# Swapping residues in a minibinder against a Paenibacillus restriction endonuclease

The target was a restriction endonuclease from Paenibacillus, or possibly one domain of it.

Target sequence: MKKLTDAQILYADARTLSGTDFERLMELYYIDQGYTVQRVGGSGDHEVDLILKGKEGYKIAVQCKRWKQDVGNDIVLRLKAGKQVHGCYDAWIVTTSNFTKAAKEAADKLNIKLINGLSLDDRLKRWEQG

Starting binder sequence: MSIKVMRAAVRIIKVLKKHSGIKDKEELFQAVKDDFSPKELKKLRKILKNMSEEEIEEVANMFDSELIREVFREFIDYLQKQ

Structure prediction before any mutation:
């Protein structure tokens, strides 16, 4: 698998990136939005990919899914657990695709923020222009 | 290279690729320049004014086309000259 530079990651369509490079794209994005960003545990902690800290220092657990198929409620439930384990206040899932109805229902009840591919595309386009 | 410099350079490359059907260097340069508003050019100038030669080459070398590399280099030089 060819390793991409950060410039190449920024140039690429997010949907074409490897999972690892998509996580790097999201890391770069959130750093530029003003967060301190930590990539979690290398490959050993699949429930949380990034931990974001804002200026006040509270933490947000983020899971990044570069998938073609919808993200299910099992991912939402695992992130809820990962949020607690890492002591995060909030939890977000970012995907290049969409979420199942069950995932949306679970996330609503568990107060987990869902960012689907259309919302992500819009955010990345605004980021590119700003 | 900072994230802001990298993003700005990549944006210029994307505009260059958009117009890459143009094979004349001067025509391609002008098409890229015209794709940006004066306000956008001012912002790019501020961000890229201190982009080093090493950083310019890193981005330029993302592509095999010598035409694209030359126009990219000239466009950065144009921006850095005010």
């Amino acid at each position: 698998m060819k390793k991409l530079t950060d410039a190449q990651i920024l140039y690429a369509d997010a949907r074409t990136l490897s999972g690892t490079d998509f996580e790097r794209l999201m890391e770069l994005y959130y750093i530029d939005q003003g967060y301190t960003v930590q990539r979690v545990g290398g490959s050993g902690d699949h429930e949380v990919d990034l931990i974001l800290k804002g200026k006040e220092g509270y933490k947000i657990a983020v899971q990044c899914k570069r998938w073609k198929q919808d993200v299910g409620n099992d991912i939402v439930l695992r992130l809820k657990a990962g949020k607690q384990v890492h002591g995060c206040y909030d939890a977000w899932i970012v995907t290049t695709s969409n979420f199942t109805k069950a995932a949306k229902e679970a996330a609503d009840k568990l107060n987990i923020k869902l960012i689907n591919g259309l919302s992500l595309d819009d955010r990345l386009k605004r980021w590119e222009q700003g | 290279m900072s994230i802001k410099v990298m993003r700005a350079a990549v944006r210029i490359i994307k505009v260059l690729k958009k117009h890459s059907g143009i094979k004349d260097k001067e025509e391609l340069f002008q098409a890229v320049k015209d794709d940006f508003s004066p306000k956008e050019l001012k912002k790019l100038r501020k961000i890229l004014k201190n982009m080093s030669e090493e950083e310019i080459e890193e981005v330029a070398n993302m592509f095999d086309s010598e035409l694209i590399r030359e126009v990219f280099r000239e466009f950065i030089d144009y921006l850095q000259k005010q």

Nothing was measured in a lab: every structure and outcome came from computational prediction.

## R7F, K17F and F63L

Binder R7, in helix 1, formed a salt bridge with target D32, packed against target W127 and hydrogen-bonded to its backbone. Binder K17 (helix 1) and F63 (a loop) both touched target Y11.

Following these swaps, the binder was predicted to bind much more weakly. The model could not place it reliably, so the new contacts were unknown. Phenylalanine offers neither arginine's charge nor its hydrogen bonds, which may have mattered. The starting design remained the parent sequence, the best so far and the base for further swaps.

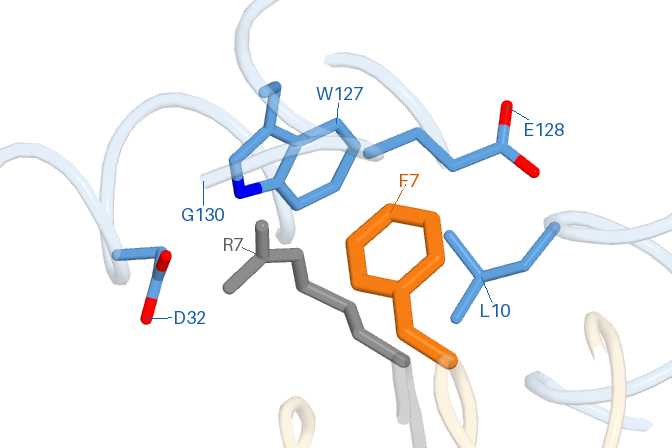
R7F is shown with target D32 and W127, with the old side chain in gray, the new one in orange and target residues in blue. Dashes in these pictures mark polar contacts in a single prediction; the text counts only contacts that most of the models share.

## I13M, M62I and E66P

Binder I13, in helix 1, lay against target Y11, while M62, in helix 4, covered target A7, Q8 and Y11. Binder E66, in helix 5, had no lasting contact.

The call for this variant was that predicted binding went up, and it became the parent sequence. I62 retained target A7 and Y11, M13 only grazed that tyrosine, and P66 made no steady contact. These contacts did not explain the gain, though the stiffer isoleucine and proline may have steadied the binder.

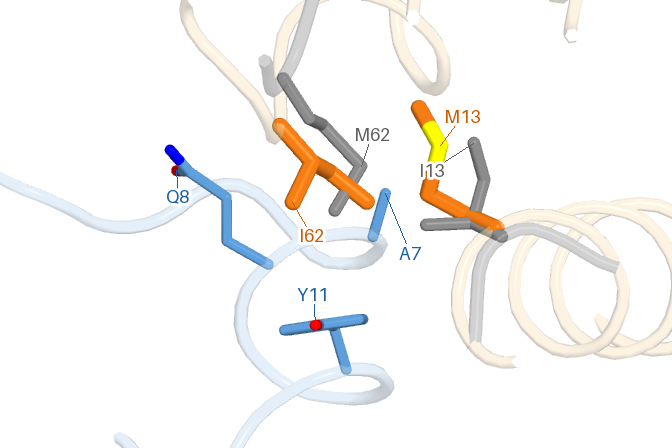
M62I and I13M are shown with target A7, Q8 and Y11.

## I3M, R7E and K14P

In helix 1, binder I3 packed against target L28, I31 and D32, and R7 held target D32 and W127. Binder K14 touched target Y11 and paired with target E128.

This variant was worth a look because it severely impaired predicted binding, and it was dropped. No dependable complex emerged. Glutamate would plausibly repel target D32, and proline tends to disrupt the middle of a helix.

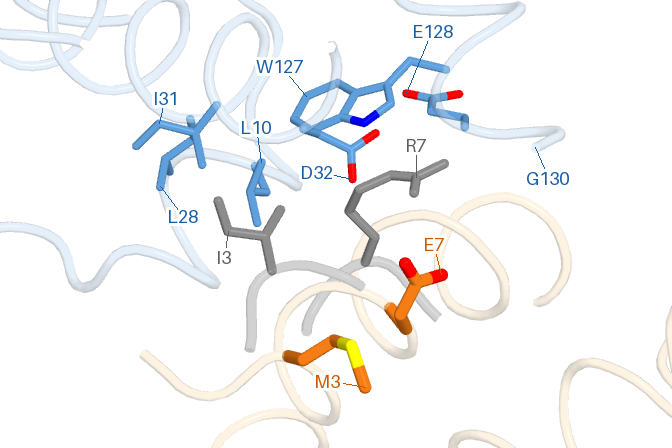
R7E and I3M are shown with target L28, I31, D32 and W127.

## K4L, R7Q and K14F

Binder K4, in helix 1, only brushed target D32 in the parent sequence. Binder R7 and K14 formed salt bridges with target D32 and E128, respectively.

With these swaps applied, binding was expected to fall sharply, so none was kept. The binder's placement was again uncertain. Removing three positive charges facing acidic target residues was a possible cause, though their separate shares were unclear.

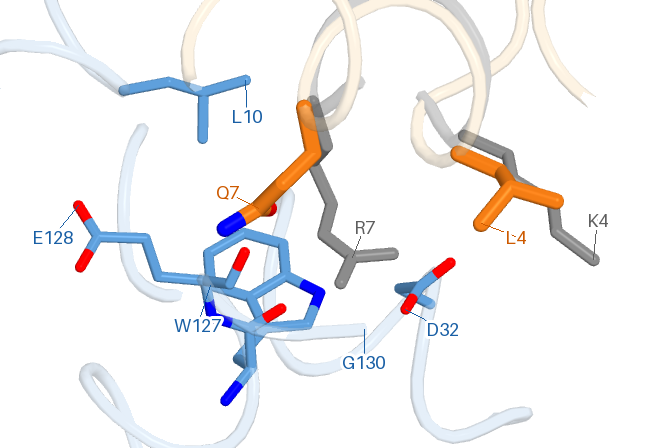
R7Q and K4L are shown with target D32 and W127.

## I3E, K43R and E58R

Binder I3 sat against target L28, I31 and D32. Binder K43, in helix 3, hydrogen-bonded to the backbone of target G130, and E58, in helix 4, grazed target T5.

The computed effect on binding was strongly detrimental, and the parent sequence stood. R43 preserved the hydrogen bond, while R58 had no stable contact. E3 still reached target L28 but put a negative charge beside target D32, making repulsion a likely contributor.

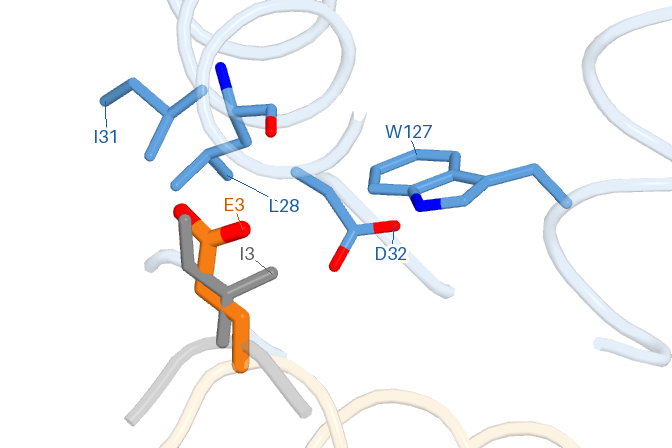
I3E is shown with target L28, I31 and D32.

## I3F, R7H and K43M

Binder I3 and R7 both contacted target D32, with R7 also bonding to the backbone of target W127. Binder K43 bonded to the backbone of target G130.

Following these swaps, modelled binding was far weaker, and the variant was set aside. F3 spread across target L10, L28, D32 and W127, while M43 lost its contact. H7 touched target W127 and E128 without either of arginine's polar links. Broader packing apparently could not make up for the missing bonds.

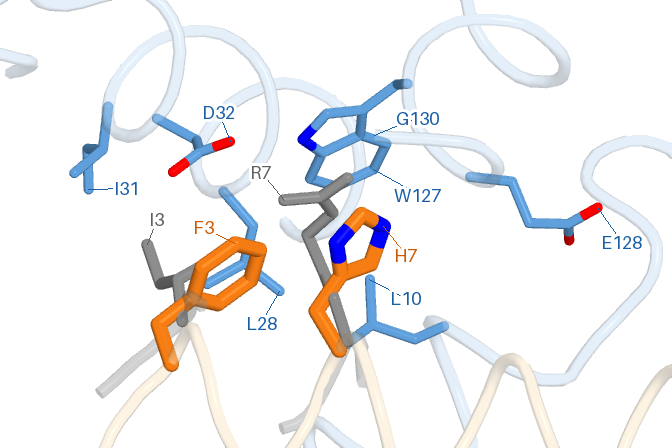
I3F and R7H are shown with target L10, L28, D32 and W127.

## I3L and F63P

Binder I3 rested on target L28, I31 and D32, and the loop residue F63 rested on target Y11.

Here the call was that predicted binding rose, and this variant became the parent sequence. L3 kept target L28 and D32, while P63 only skimmed target Y11. Elsewhere, binder R7 added packing against target D32, R11 hydrogen-bonded to the backbone of target Q129, and M13 settled against target Y11. Helix 1 may have seated better, but neither swap could be credited alone.

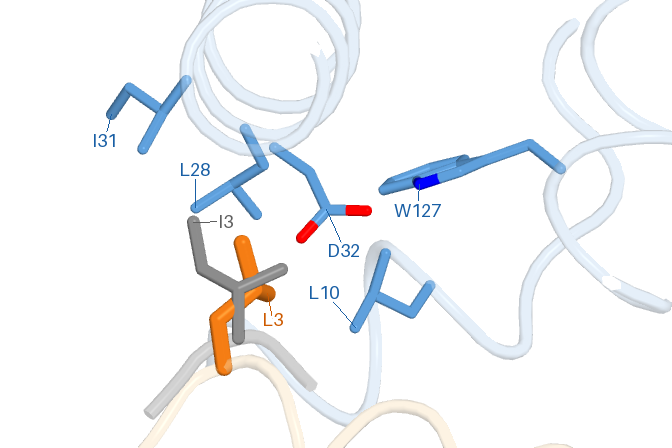
I3L is shown with target L28, I31 and D32.

## K14A and I62N

Binder K14 touched target Y11, paired with target E128 and bonded to the backbone of target L10. Binder I62 covered target A7, Q8 and Y11.

The pair was informative because it greatly impaired computed binding, and neither swap was retained. A14 hardly reached target Y11, and N62 held only target Q8. A tiny side chain and a polar one probably left the tyrosine poorly covered.

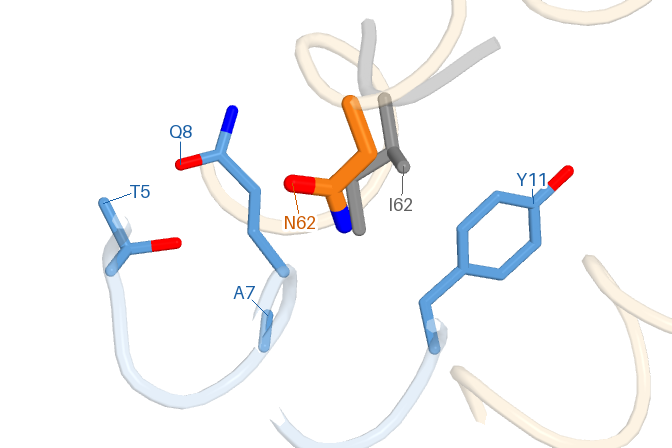
I62N is shown with target A7, Q8 and Y11.

## L3P, V10I and P63L

Binder L3 contacted target L28 and D32. Binder V10, in helix 1, nestled among target A7, L10 and Y11, and P63 skimmed that tyrosine.

With these swaps applied, binding was predicted to drop steeply, so the parent sequence stayed. I10 kept valine's partners and L63 packed against target Y11, but P3 lost target L28. Binder R7, M13 and K14 also each lost a contact, suggesting that proline or the bulkier isoleucine had shifted helix 1.

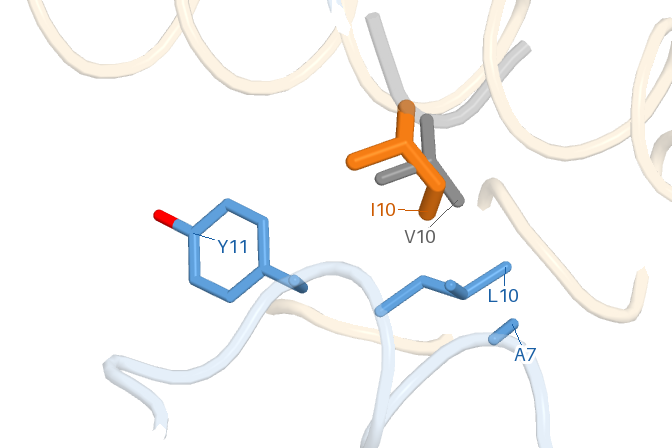
V10I is shown with target A7, L10 and Y11.

## K14F and K43P

Binder K14 contacted target L10, Y11 and E128, the last through a salt bridge. Binder K43 bonded to the backbone of target G130.

The effect on predicted binding was roughly neutral, and the variant was not adopted. F14 packed against target Y11 and E128, while P43 had no lasting contact. Both lysines' polar links therefore seemed dispensable, at least with a large side chain at position 14.

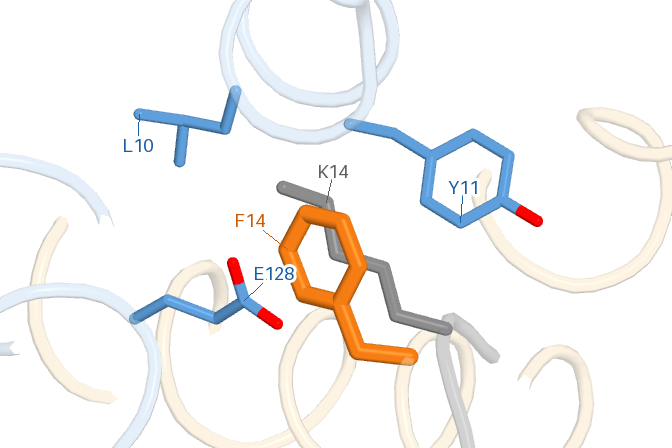
K14F is shown with target L10, Y11 and E128.

## L3F, R11D and K17R

Binder L3 touched target L28 and D32. Further along helix 1, R11 packed against target Q129 and bonded to its backbone, and K17 lay on target Y11.

Following these swaps, the binder was expected to bind much more weakly, and they were discarded. R17 gained a backbone hydrogen bond to target Y11, but F3 traded target L28 for W127, and D11 just brushed target E128. The ring may have crowded binder R7, which stopped packing against target D32, and aspartate probably suited the acidic neighborhood poorly.

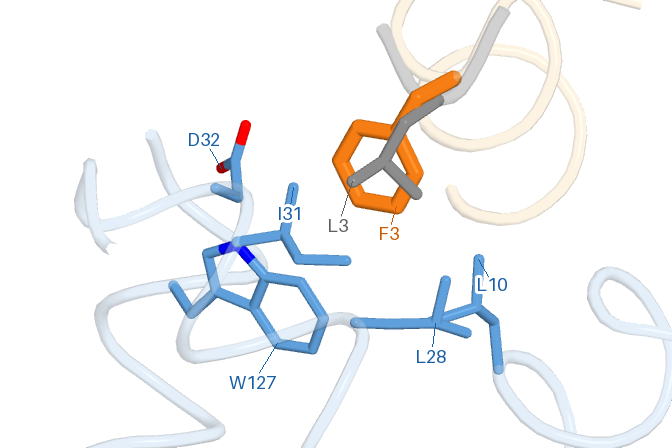
L3F is shown with target L28, D32 and W127.

## K43E, E58R and I62F

Binder K43 bonded to the backbone of target G130, E58 grazed target T5 and A7, and I62 covered target A7, Q8 and Y11.

The call for this variant was that modelled binding went down, leaving the parent sequence in place. F62 kept the same partners, while E43 and R58 had none that lasted. Since K43's bond had already seemed dispensable, the contacts gave no clear explanation.

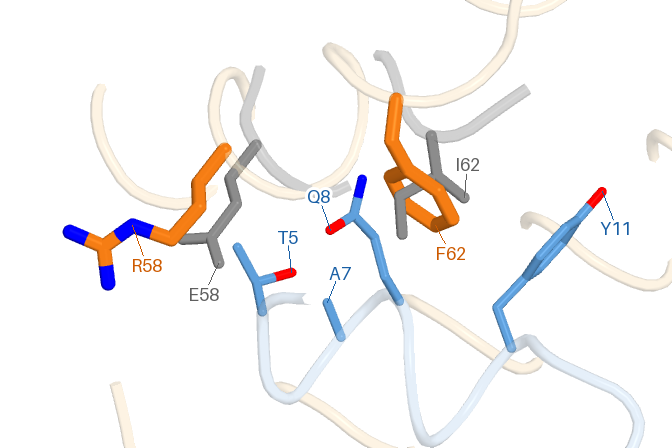
I62F and E58R are shown with target T5, A7, Q8 and Y11.

## R11F and E58Q

Binder R11 packed against target Q129 and bonded to its backbone, while E58 lightly touched target T5 and A7.

These swaps were worth examining because they hardly moved predicted binding, and the parent sequence was kept. F11 lay against target E128 and Q129, and Q58 made no steady contact. The ring's packing may have substituted for the hydrogen bond.

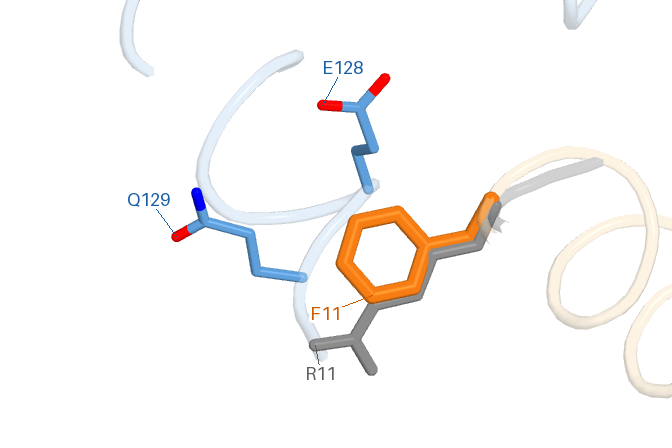
R11F is shown with target E128 and Q129.

## R7N, R11M and I62V

Binder R7 linked target D32 and W127, R11 held target Q129, and I62 lay across target A7, Q8 and Y11.

With this set applied, computed binding fell a long way, and it was not carried forward. V62 kept isoleucine's partners, M11 moved to target E128, and N7 merely packed against target W127. Short, neutral asparagine lacked both of R7's polar links, the likeliest source of the loss.

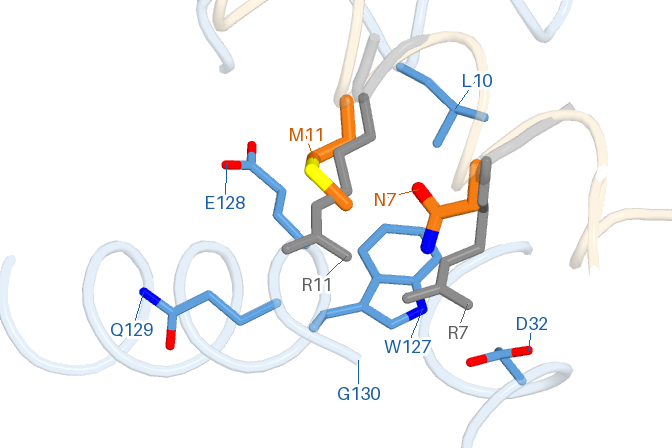
R7N and R11M are shown with target D32, W127, E128 and Q129.

## M6I and V59H

Binder M6, in helix 1, packed against target D6, A7 and L10. Binder V59, in helix 4, only brushed target A7.

The modelled effect on binding was about neutral, so the parent sequence stood. I6 kept target D6 and A7 but lost target L10, and H59 remained peripheral. Neither position appeared to need an exact fit.

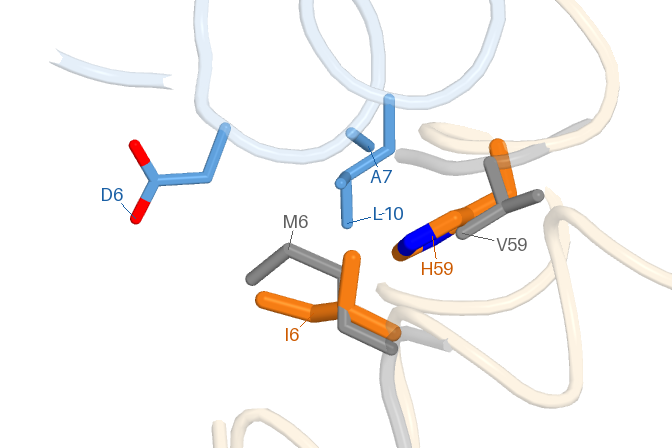
M6I is shown with target D6, A7 and L10.

## R7L, R11H and I62T

Binder R7 and R11 bonded to the backbone of target W127 and Q129, respectively, with R7 also pairing with target D32. Binder I62 touched target A7, Q8 and Y11.

Following these swaps, predicted binding was weaker, and none was retained. L7 packed against target L10, D32 and W127 without polar links, H11 bonded to the backbone of target E128, and T62 lost target A7. Binder K14's salt bridge also disappeared. Leucine's packing may have softened the loss, which was smaller than in the other variants lacking R7.

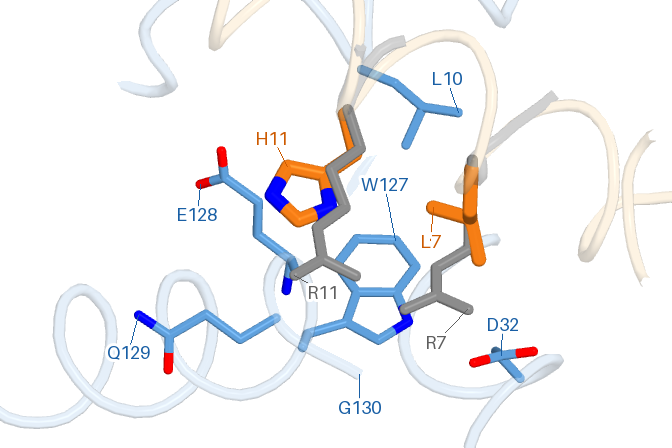
R7L and R11H are shown with target L10, D32, W127 and E128.

## M6A and M13L

Binder M6 lay against target D6, A7 and L10, and M13 against target Y11.

The call here was that expected binding stayed essentially flat, and the parent sequence was unchanged. L13 maintained the tyrosine contact, while A6 scarcely reached target L10. Binder R7 now packed against that leucine, perhaps compensating for the missing bulk.

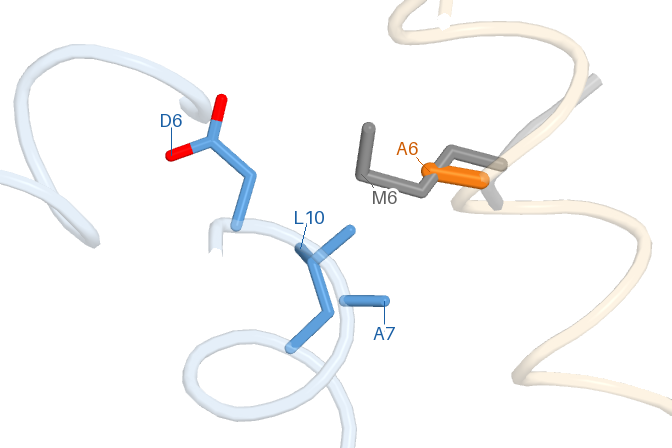
M6A is shown with target D6, A7 and L10.

## R7Q and K14P

Binder R7 engaged target D32 and W127, and K14 engaged target L10, Y11 and E128.

This pair deserved attention because it badly impaired modelled binding, and it was dropped. Q7 packed against target L10 and W127, and P14 against target Y11, but both salt bridges were gone. Binder R11 and K17 lost their contacts too, consistent with a helix that had lost an anchor and been distorted by proline.

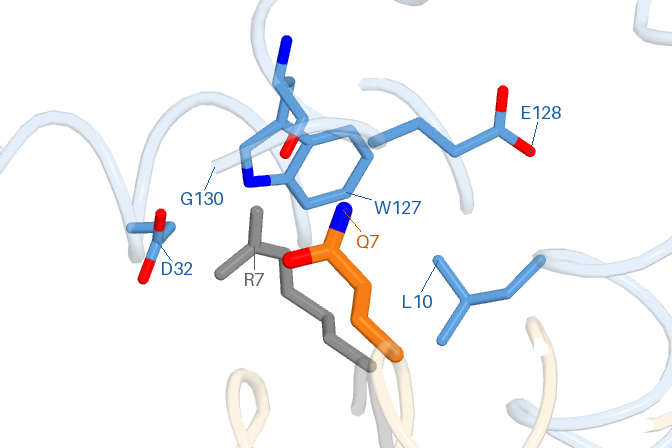
R7Q is shown with target L10, D32 and W127.

## K17E and P63D

Binder K17 packed against target Y11, which the loop residue P63 only skimmed.

With these swaps applied, binding was predicted to stay about level, and they were not adopted. E17 still lay against the tyrosine, while D63 packed against it and added a hydrogen bond. This edge of the interface seemed to accept negative charge without rewarding the extra bond.

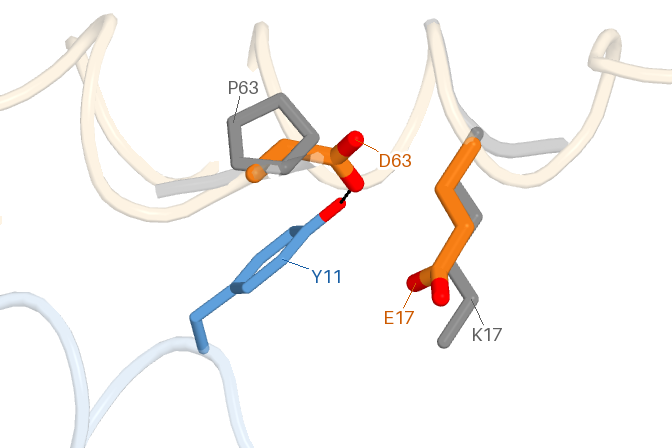
K17E and P63D are shown with target Y11.

## The final design and what the target wants

The best design overall carried I3L, I13M, M62I, F63P and E66P. It was predicted to bind better than the starting design, with a confidently modelled interface.

Final binder sequence: MSLKVMRAAVRIMKVLKKHSGIKDKEELFQAVKDDFSPKELKKLRKILKNMSEEEIEEVANIPDSPLIREVFREFIDYLQKQ

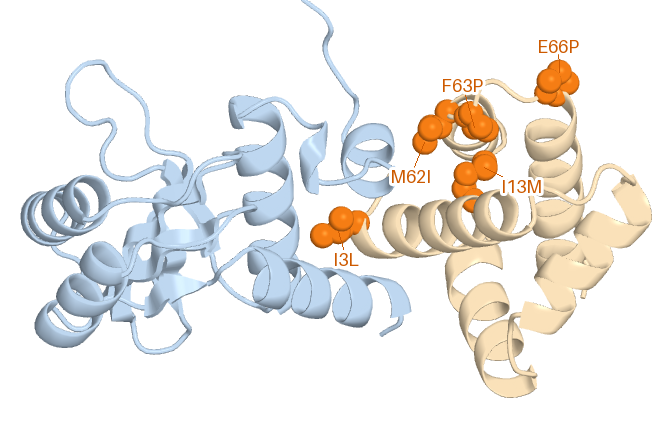
The whole final complex is shown with the target in pale blue, the binder in pale orange and the side chains that differ from the start as orange spheres.

The predictions favored a binder that laid helix 1 across the target, with arginine at position 7 pairing with target D32 and bonding to the backbone of target W127. Every variant lacking that arginine fared worse, although each also carried other swaps. Around it, the models favored a medium-sized aliphatic residue such as leucine at binder position 3, against target L28. They also favored V10 and I62 as nonpolar cover for target A7 and Y11, though valine was replaced only once.

Binder positions 11 and 14 appeared to need large side chains along target Y11, E128 and Q129, with phenylalanine tolerated at either. Positions 6, 13, 17, 43, 58, 59 and 63 each accepted at least one alternative with little predicted change.

The swaps to avoid, judging from combined edits, were acidic residues near target D32 or E128, phenylalanine or proline at binder position 3, and alanine or proline at position 14. Variants with arginine at position 58, or with anything tried in place of I62, were also predicted to bind more weakly.